# Substitutions in a minibinder against a PadR family regulator

The target is a PadR family transcriptional regulator from Xanthomonadales, possibly a single domain of it.

Target sequence: MMSHEDNSLGAARRSQLLKGLAELAVLSAMRDGPQYGLSIVDRLKQEAGLDVAEGSIYPLLHRLEKAGSVRAEWLLVDGERPRKYYELTDSGRSDLAAVTNEWSRISRSLTEFLQRRVRHDAK

The binder is a helical miniprotein of 69 residues.

Starting sequence: SSEEAREELLEYIVDSYPSLVAAFLRHQARKAARGEPPDSPREAAREFFRWFREFLREHLELLEEAEAQ

Predicted starting complex, target first:
Amino acid sequence: MMSHEDNSLGAARRSQLLKGLAELAVLSAMRDGPQYGLSIVDRLKQEAGLDVAEGSIYPLLHRLEKAGSVRAEWLLVDGERPRKYYELTDSGRSDLAAVTNEWSRISRSLTEFLQRRVRHDAK
Amino acid sequence: SSEEAREELLEYIVDSYPSLVAAFLRHQARKAARGEPPDSPREAAREFFRWFREFLREHLELLEEAEAQ
């Protein structure tokens, strides 16, 4: 039976690797239209396997809003809880493209580096 | 740091509150523009306090979680 410490260590390694990707992931979740904060968290979990804490998503969205990458609006419906929606601005769509391009370059270079080592050892 | 994370969450809460009040006022104005009478004073107060309470509860829970760490 695997120990709880082994599972916690694996989760900590995943979290460390993903710290630099939060902005890309959040911007990407809004690519196809407006989202509210918990929808973004759910979408990242379901579609990308990324666990972003609820307490982390709102500060990130707030920073993106102050930077002009997203805008927010409230949706108020009688009998329902209040919800704040976020959507990409034109600047935010440019940011998404730029960060996606940088990620593509970095990930390809790193993957090639890691695979070159594996291929050499496997001969 | 956790101090920076808590401060950022508090800043989000503080900056969000005036926009919620403004949204509520616009919501009431839209009802009037559609020719709907405003809710009775009691019903209007109930809805505002419900939204205000939900907003506070959700964000206070997040802030409490951050403080426990």
């Amino acid at each position: 039976m695997m120990s709880h410490e082994d599972n916690s260590l694996g989760a900590a390694r995943r979290s460390q690797l993903l710290k630099g990707l939060a902005e890309l992931a959040v911007l990407s979740a809004m690519r196809d239209g407006p989202q509210y904060g918990l929808s973004i968290v759910d979408r990242l979990k379901q579609e990308a396997g990324l666990d972003v804490a609820e307490g982390s998503i709102y500060p990130l969205l707030h920073r993106l809003e102050k930077a002009g990458s997203v805008r927010a609006e409230w949706l108020l419906v009688d009998g329902e809880r209040p919800r704040k929606y976020y959507e990409l601005t034109d600047s935010g769509r440019s940011d998404l493209a730029a960060v996606t391009n940088e990620w593509s370059r970095i990930s390809r270079s790193l993957t090639e580096f890691l695979q070159r080592r594996v291929r050499h050892d496997a001969k | 740091s956790s101090e920076e994370a808590r401060e950022e969450l508090l800043e989000y809460i503080v900056d969000s509150y005036p926009s919620l009040v403004a949204a509520f006022l616009r919501h009431q104005a839209r009802k009037a523009a559609r020719g709907e009478p405003p809710d009775s004073p009691r019903e209007a107060a109930r809805e505002f306090f419900r939204w205000f309470r939900e907003f506070l509860r959700e964000h206070l829970e997040l802030l409490e979680e951050a403080e426990a760490q």

The target's site combines a helical surface (including Y58, P59, H62, R63 and K66), strand residues (W74, K84 and Y86) and a loop spanning L76 to P82. All structures and binding effects here are computed, and none was measured. Each mutant is made from, and compared with, the incumbent, the best design so far.

## E11D/L20I

What does E11D/L20I do to the strength of the complex?

Result: It is predicted to weaken it. In the incumbent, binder E11 pairs with target K66 and touches H62, while binder L20 rests against target W74 and L76. The mutant cannot be placed reliably. Shorter reach or altered branching could be responsible.

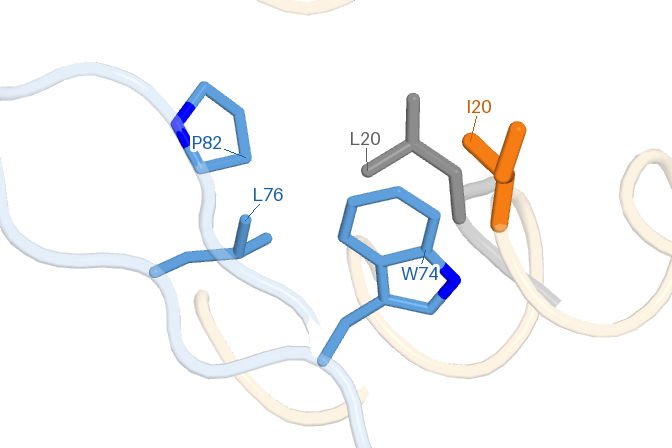
L20I near target W74, L76 and P82, with the old side chain gray, the new one orange and target residues blue. In every panel, a dashed line is a polar contact in that particular model; some don't hold up in repeat predictions, and the text doesn't count them.

## D15K/K31E/W51E

How does D15K/K31E/W51E rate as a change to binding?

Result: Harmful, by prediction. Binder D15 hydrogen-bonds to target H62, binder K31 pairs with target D78, and binder W51 lies against target L76 and P82. No dependable binding mode emerges after two charge reversals and the loss of an aromatic ring, perhaps partly because the new acids face an acidic loop.

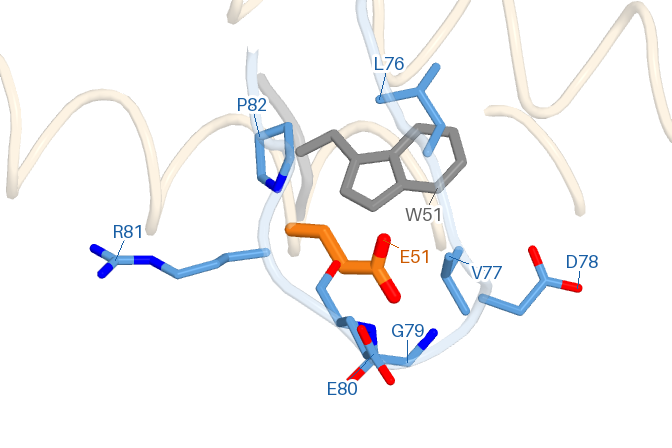
W51E laid onto the incumbent's pose, beside target L76 through P82.

## S19V

Does S19V weaken or strengthen the binder's grip?

Result: It weakens the predicted grip. Binder S19, on helix 1, hydrogen-bonds to target W74. Valine has no hydroxyl to make that bond, which may explain why the mutant's placement is uncertain.

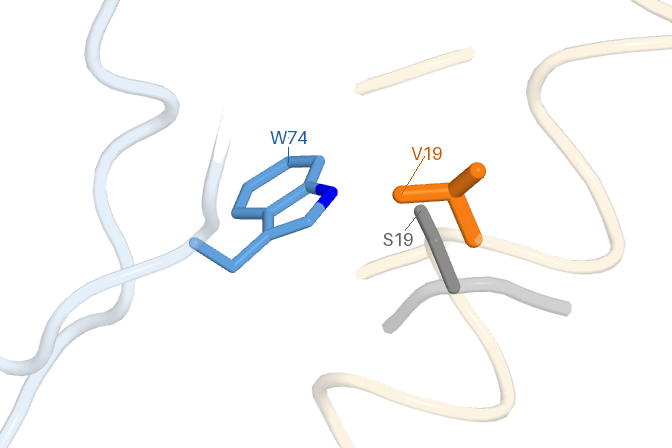
S19V beside target W74.

## S19M/R50L/L62S

Is S19M/R50L/L62S an upgrade over the incumbent?

Result: No, it is a predicted downgrade. The binder gives up its hydroxyl at target W74, the arginine that bonds to target E80's backbone, and the leucine covering target E54, G55 and Y58. No clear arrangement emerges, and the three effects cannot be separated.

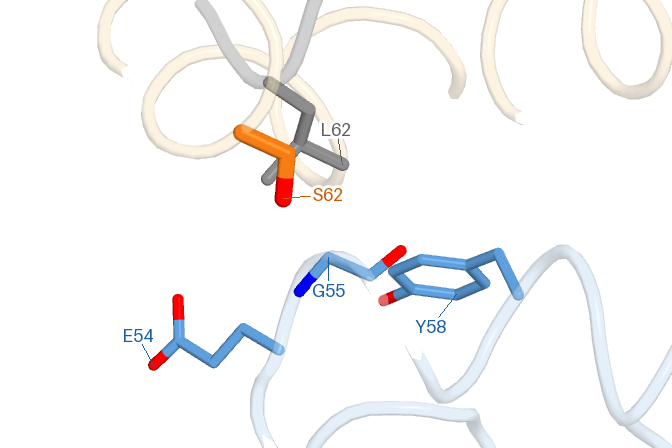
L62S beside target E54, G55 and Y58.

## E8S

What does E8S do to the strength of the complex?

Result: Nothing notable is predicted, so the incumbent stays. Binder S8 still touches target P59 but loses the glutamate's salt bridge to target R63, suggesting that this bridge adds little.

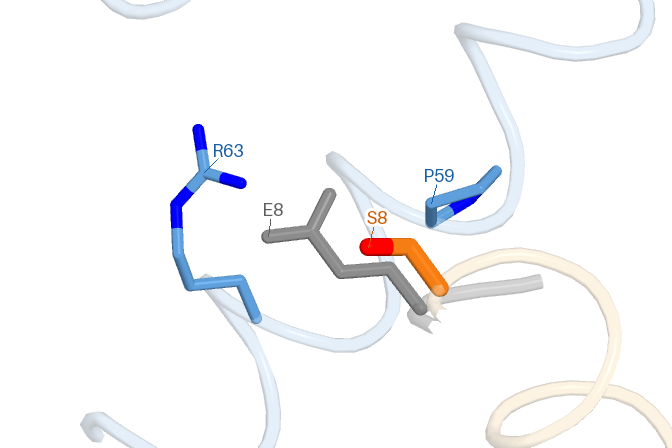
E8S beside target P59 and R63.

## E8V/L20R

How does E8V/L20R rate as a change to binding?

Result: It is expected to be harmful. The mutant has no trustworthy docked position. Since binder position 8 tolerates serine, suspicion falls on L20R, which puts a charge where leucine meets hydrophobic target W74 and L76, though neither substitution is tested alone.

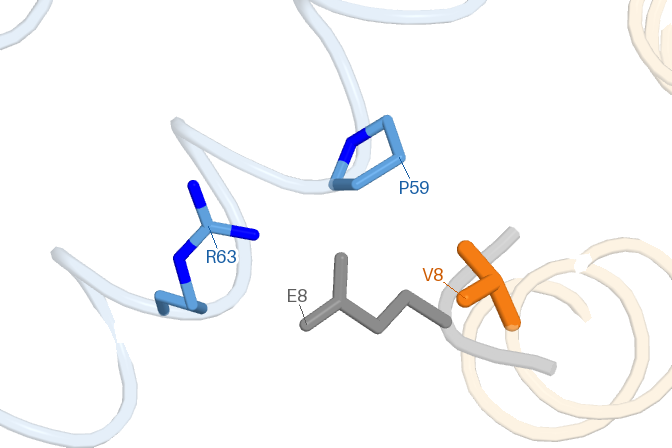
E8V laid onto the incumbent's pose, near target P59 and R63.

## S19A

Does S19A weaken or strengthen the binder's grip?

Result: It weakens the modelled grip. Alanine removes the hydroxyl that bonds to target W74, and placement again becomes uncertain. Because alanine adds no bulk, the missing bond is a likelier cause than crowding.

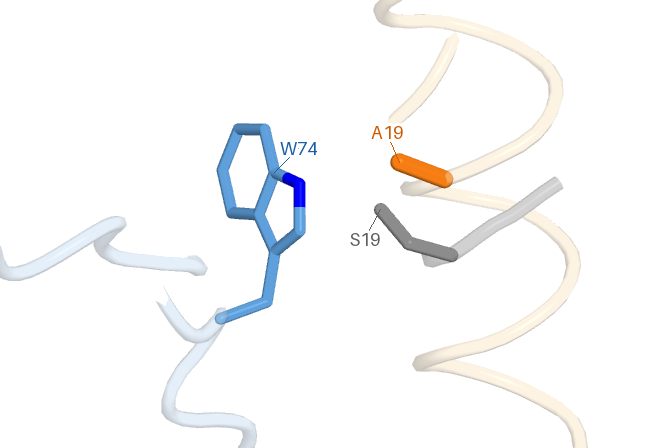
S19A beside target W74.

## E8K/L62I

Is E8K/L62I an upgrade over the incumbent?

Result: No, it is a predicted sideways move and is not kept. Binder K8 retains target P59 without the bridge to R63, and binder I62 retains target E54 and Y58 but not G55. Elsewhere, binder E11 leaves target H62, and binder E65 nears the like-charged target E54. Position 8 appears to tolerate even a charge reversal.

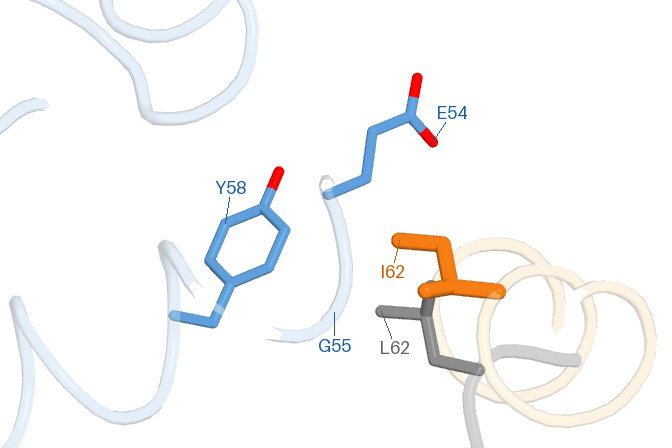
L62I beside target E54, G55 and Y58.

## Y12D/E47L/W51Y

What does Y12D/E47L/W51Y do to the strength of the complex?

Result: It is computed to weaken it. Binder Y12 lies against target Y58 and H62 and hydrogen-bonds to Y86, a role aspartate is unlikely to fill. E47L removes an acid near target D78, and W51Y shrinks the ring facing the loop. With three changes and no reliable complex, the cause stays open.

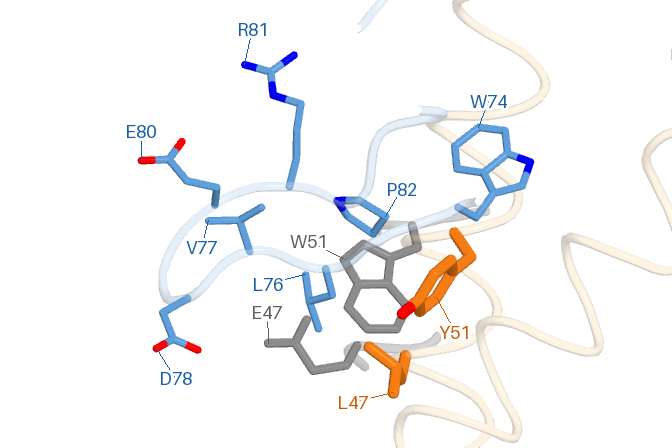
W51Y and E47L near target W74, L76, D78 and P82.

## R30E

How does R30E rate as a change to binding?

Result: Beneficial, by prediction, and R30E is carried forward. Neither arginine nor glutamate at this helix 1 position makes lasting contact with the target, so the contacts do not explain the gain.

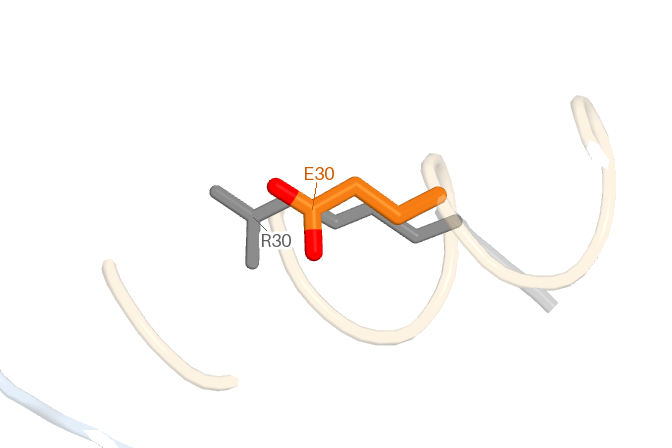
R30E, with no target residue close enough to draw.

## K31S

Does K31S weaken or strengthen the binder's grip?

Result: It weakens the predicted grip. Serine loses the salt bridge to target D78. Binder L9 also leaves target P59, while target L76 loses its contact with binder L20 and its backbone bond to binder H27. The lysine may help seat all of helix 1.

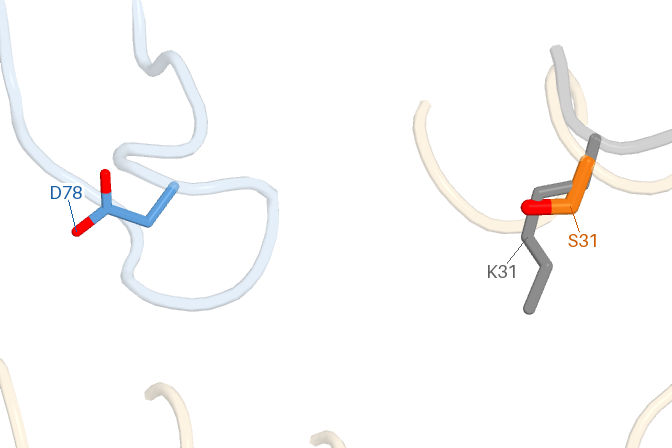
K31S beside target D78.

## L62A

Is L62A an upgrade over the incumbent?

Result: No, it is a computed downgrade. Leucine on binder helix 2 covers target E54, G55 and Y58, whereas alanine only grazes G55. A new hydrogen bond from binder E58 to target Y58 apparently does not make up the loss in this design.

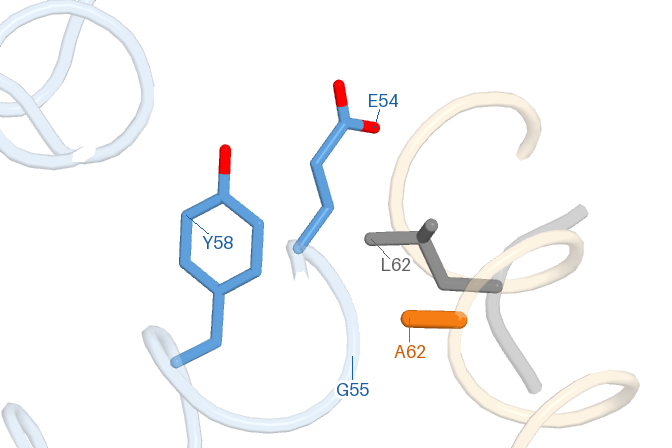
L62A beside target E54, G55 and Y58.

## S16D

What does S16D do to the strength of the complex?

Result: It is predicted to weaken it. Binder S16 hydrogen-bonds to target K84. Aspartate could in principle pair with that lysine, yet no convincing complex results. Perhaps the space suits only a small, neutral group.

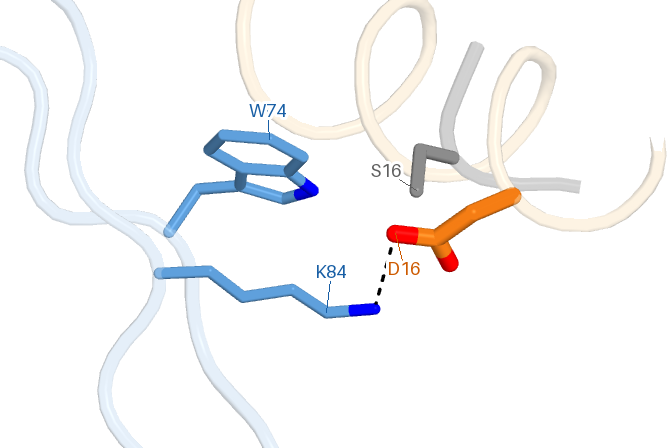
S16D beside target W74 and K84.

## W51Y/A66I

How does W51Y/A66I rate as a change to binding?

Result: It is expected to be beneficial, and both substitutions join the incumbent. Binder Y51 stays against target L76 and P82, while its backbone hydrogen bond moves from target E80 to V77. Binder position 66 has no persistent contact before or after, and binder E36 approaches the like-charged target D78. Tyrosine may fit the loop better, but neither substitution is isolated.

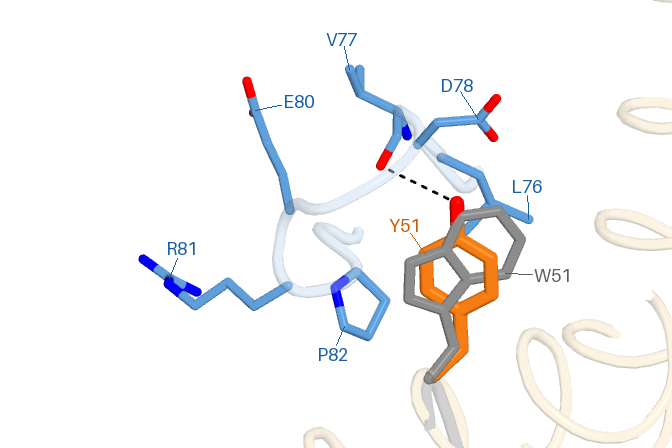
W51Y beside target L76, V77, E80 and P82.

## Y12Q

Does Y12Q weaken or strengthen the binder's grip?

Result: It greatly weakens the predicted grip. Glutamine can form hydrogen bonds but lacks the ring that lies against target Y58 and H62 and presents a hydroxyl to Y86. The mutant finds no settled position, suggesting that binder Y12 is an anchor.

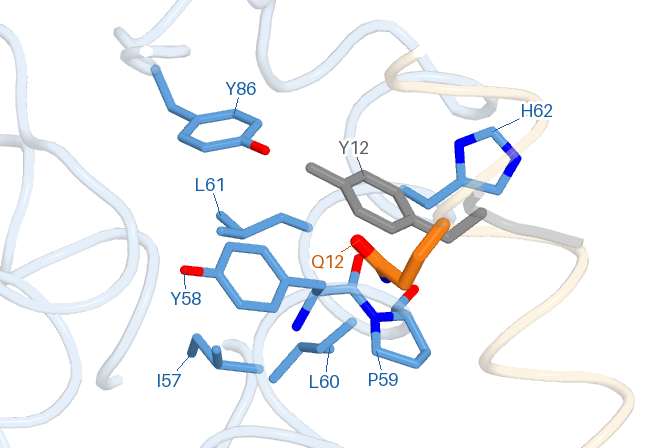
Y12Q laid onto the incumbent's pose, near target Y58, H62 and Y86.

## S19T/H59M

Is S19T/H59M an upgrade over the incumbent?

Result: Yes, it is a predicted upgrade, and both are kept. Binder T19 preserves the hydrogen bond to target W74, which similarly shaped valine cannot make. Binder M59 touches target Y58 as histidine does, and binder E65 nears the acidic target E54. This supports a hydroxyl at position 19, though either substitution could supply the gain.

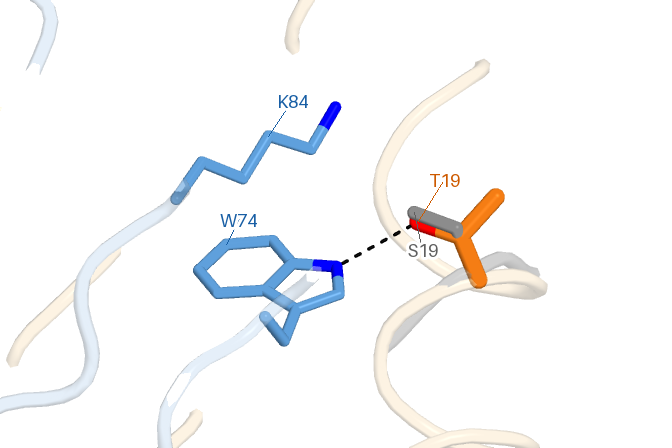
S19T beside target W74 and K84.

## A5L/L25K/L62A

What does A5L/L25K/L62A do to the strength of the complex?

Result: It is predicted to strengthen it, and all three are kept. Binder L5 newly reaches target P59, binder position 25 still makes no lasting contact, and binder A62 retains only target Y58. Binder A23 and E58 gain contacts with target L76 and Y58 respectively, and binder E65 bonds to target E54's backbone. L62A alone is unfavorable in an earlier incumbent, so its companions or the intervening substitutions may compensate.

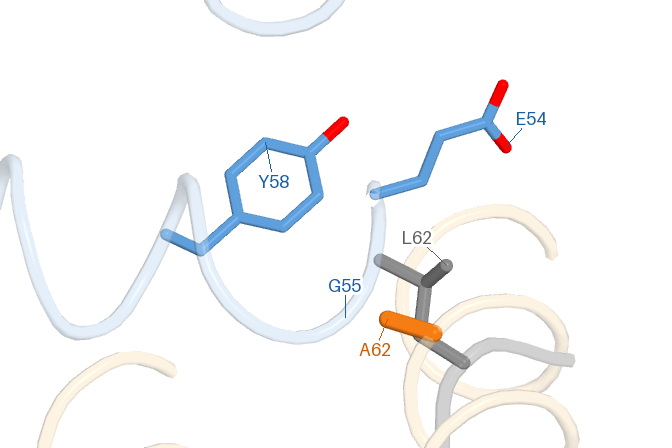
L62A beside target E54, G55 and Y58.

## The overall best design

The last incumbent carries A5L/S19T/L25K/R30E/W51Y/H59M/L62A/A66I. It is predicted to be far better than the start, with a confidently modelled interface.

Final sequence: SSEELREELLEYIVDSYPTLVAAFKRHQAEKAARGEPPDSPREAAREFFRYFREFLREMLEALEEIEAQ

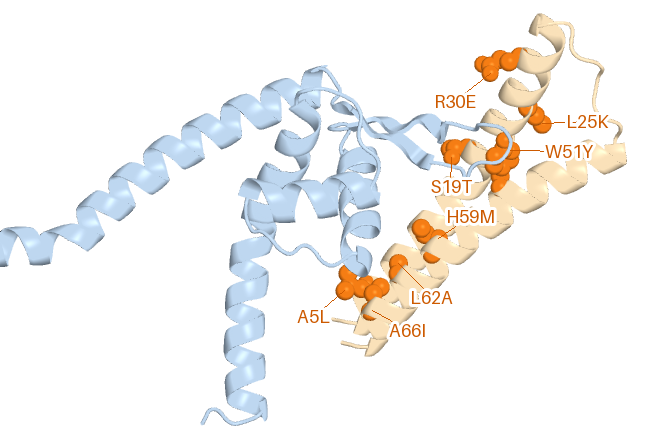
The whole final complex, with the target pale blue, the binder pale orange and side chains that differ from the start as orange spheres.

## What this target wants from a binder

On binder helix 1, the predictions favor tyrosine at 12 for target Y58, H62 and Y86, serine at 16 for target K84, a small hydroxyl side chain at 19 for target W74, and lysine at 31 for target D78. Single substitutions support each of these.

Less directly, combined substitutions favor leucines at binder 5 and 20, facing target P59 and W74, an aromatic ring at binder 51 against the loop, and methionine at binder 59 beside target Y58. Binder position 8 appears permissive.

The predictions argue against removing the binder's ring at 12, hydroxyl at 19 or positive charge at 31, and against aspartate at 16. Charges at 20 and 51 are suspect, and shrinking 62 appears acceptable only alongside other changes.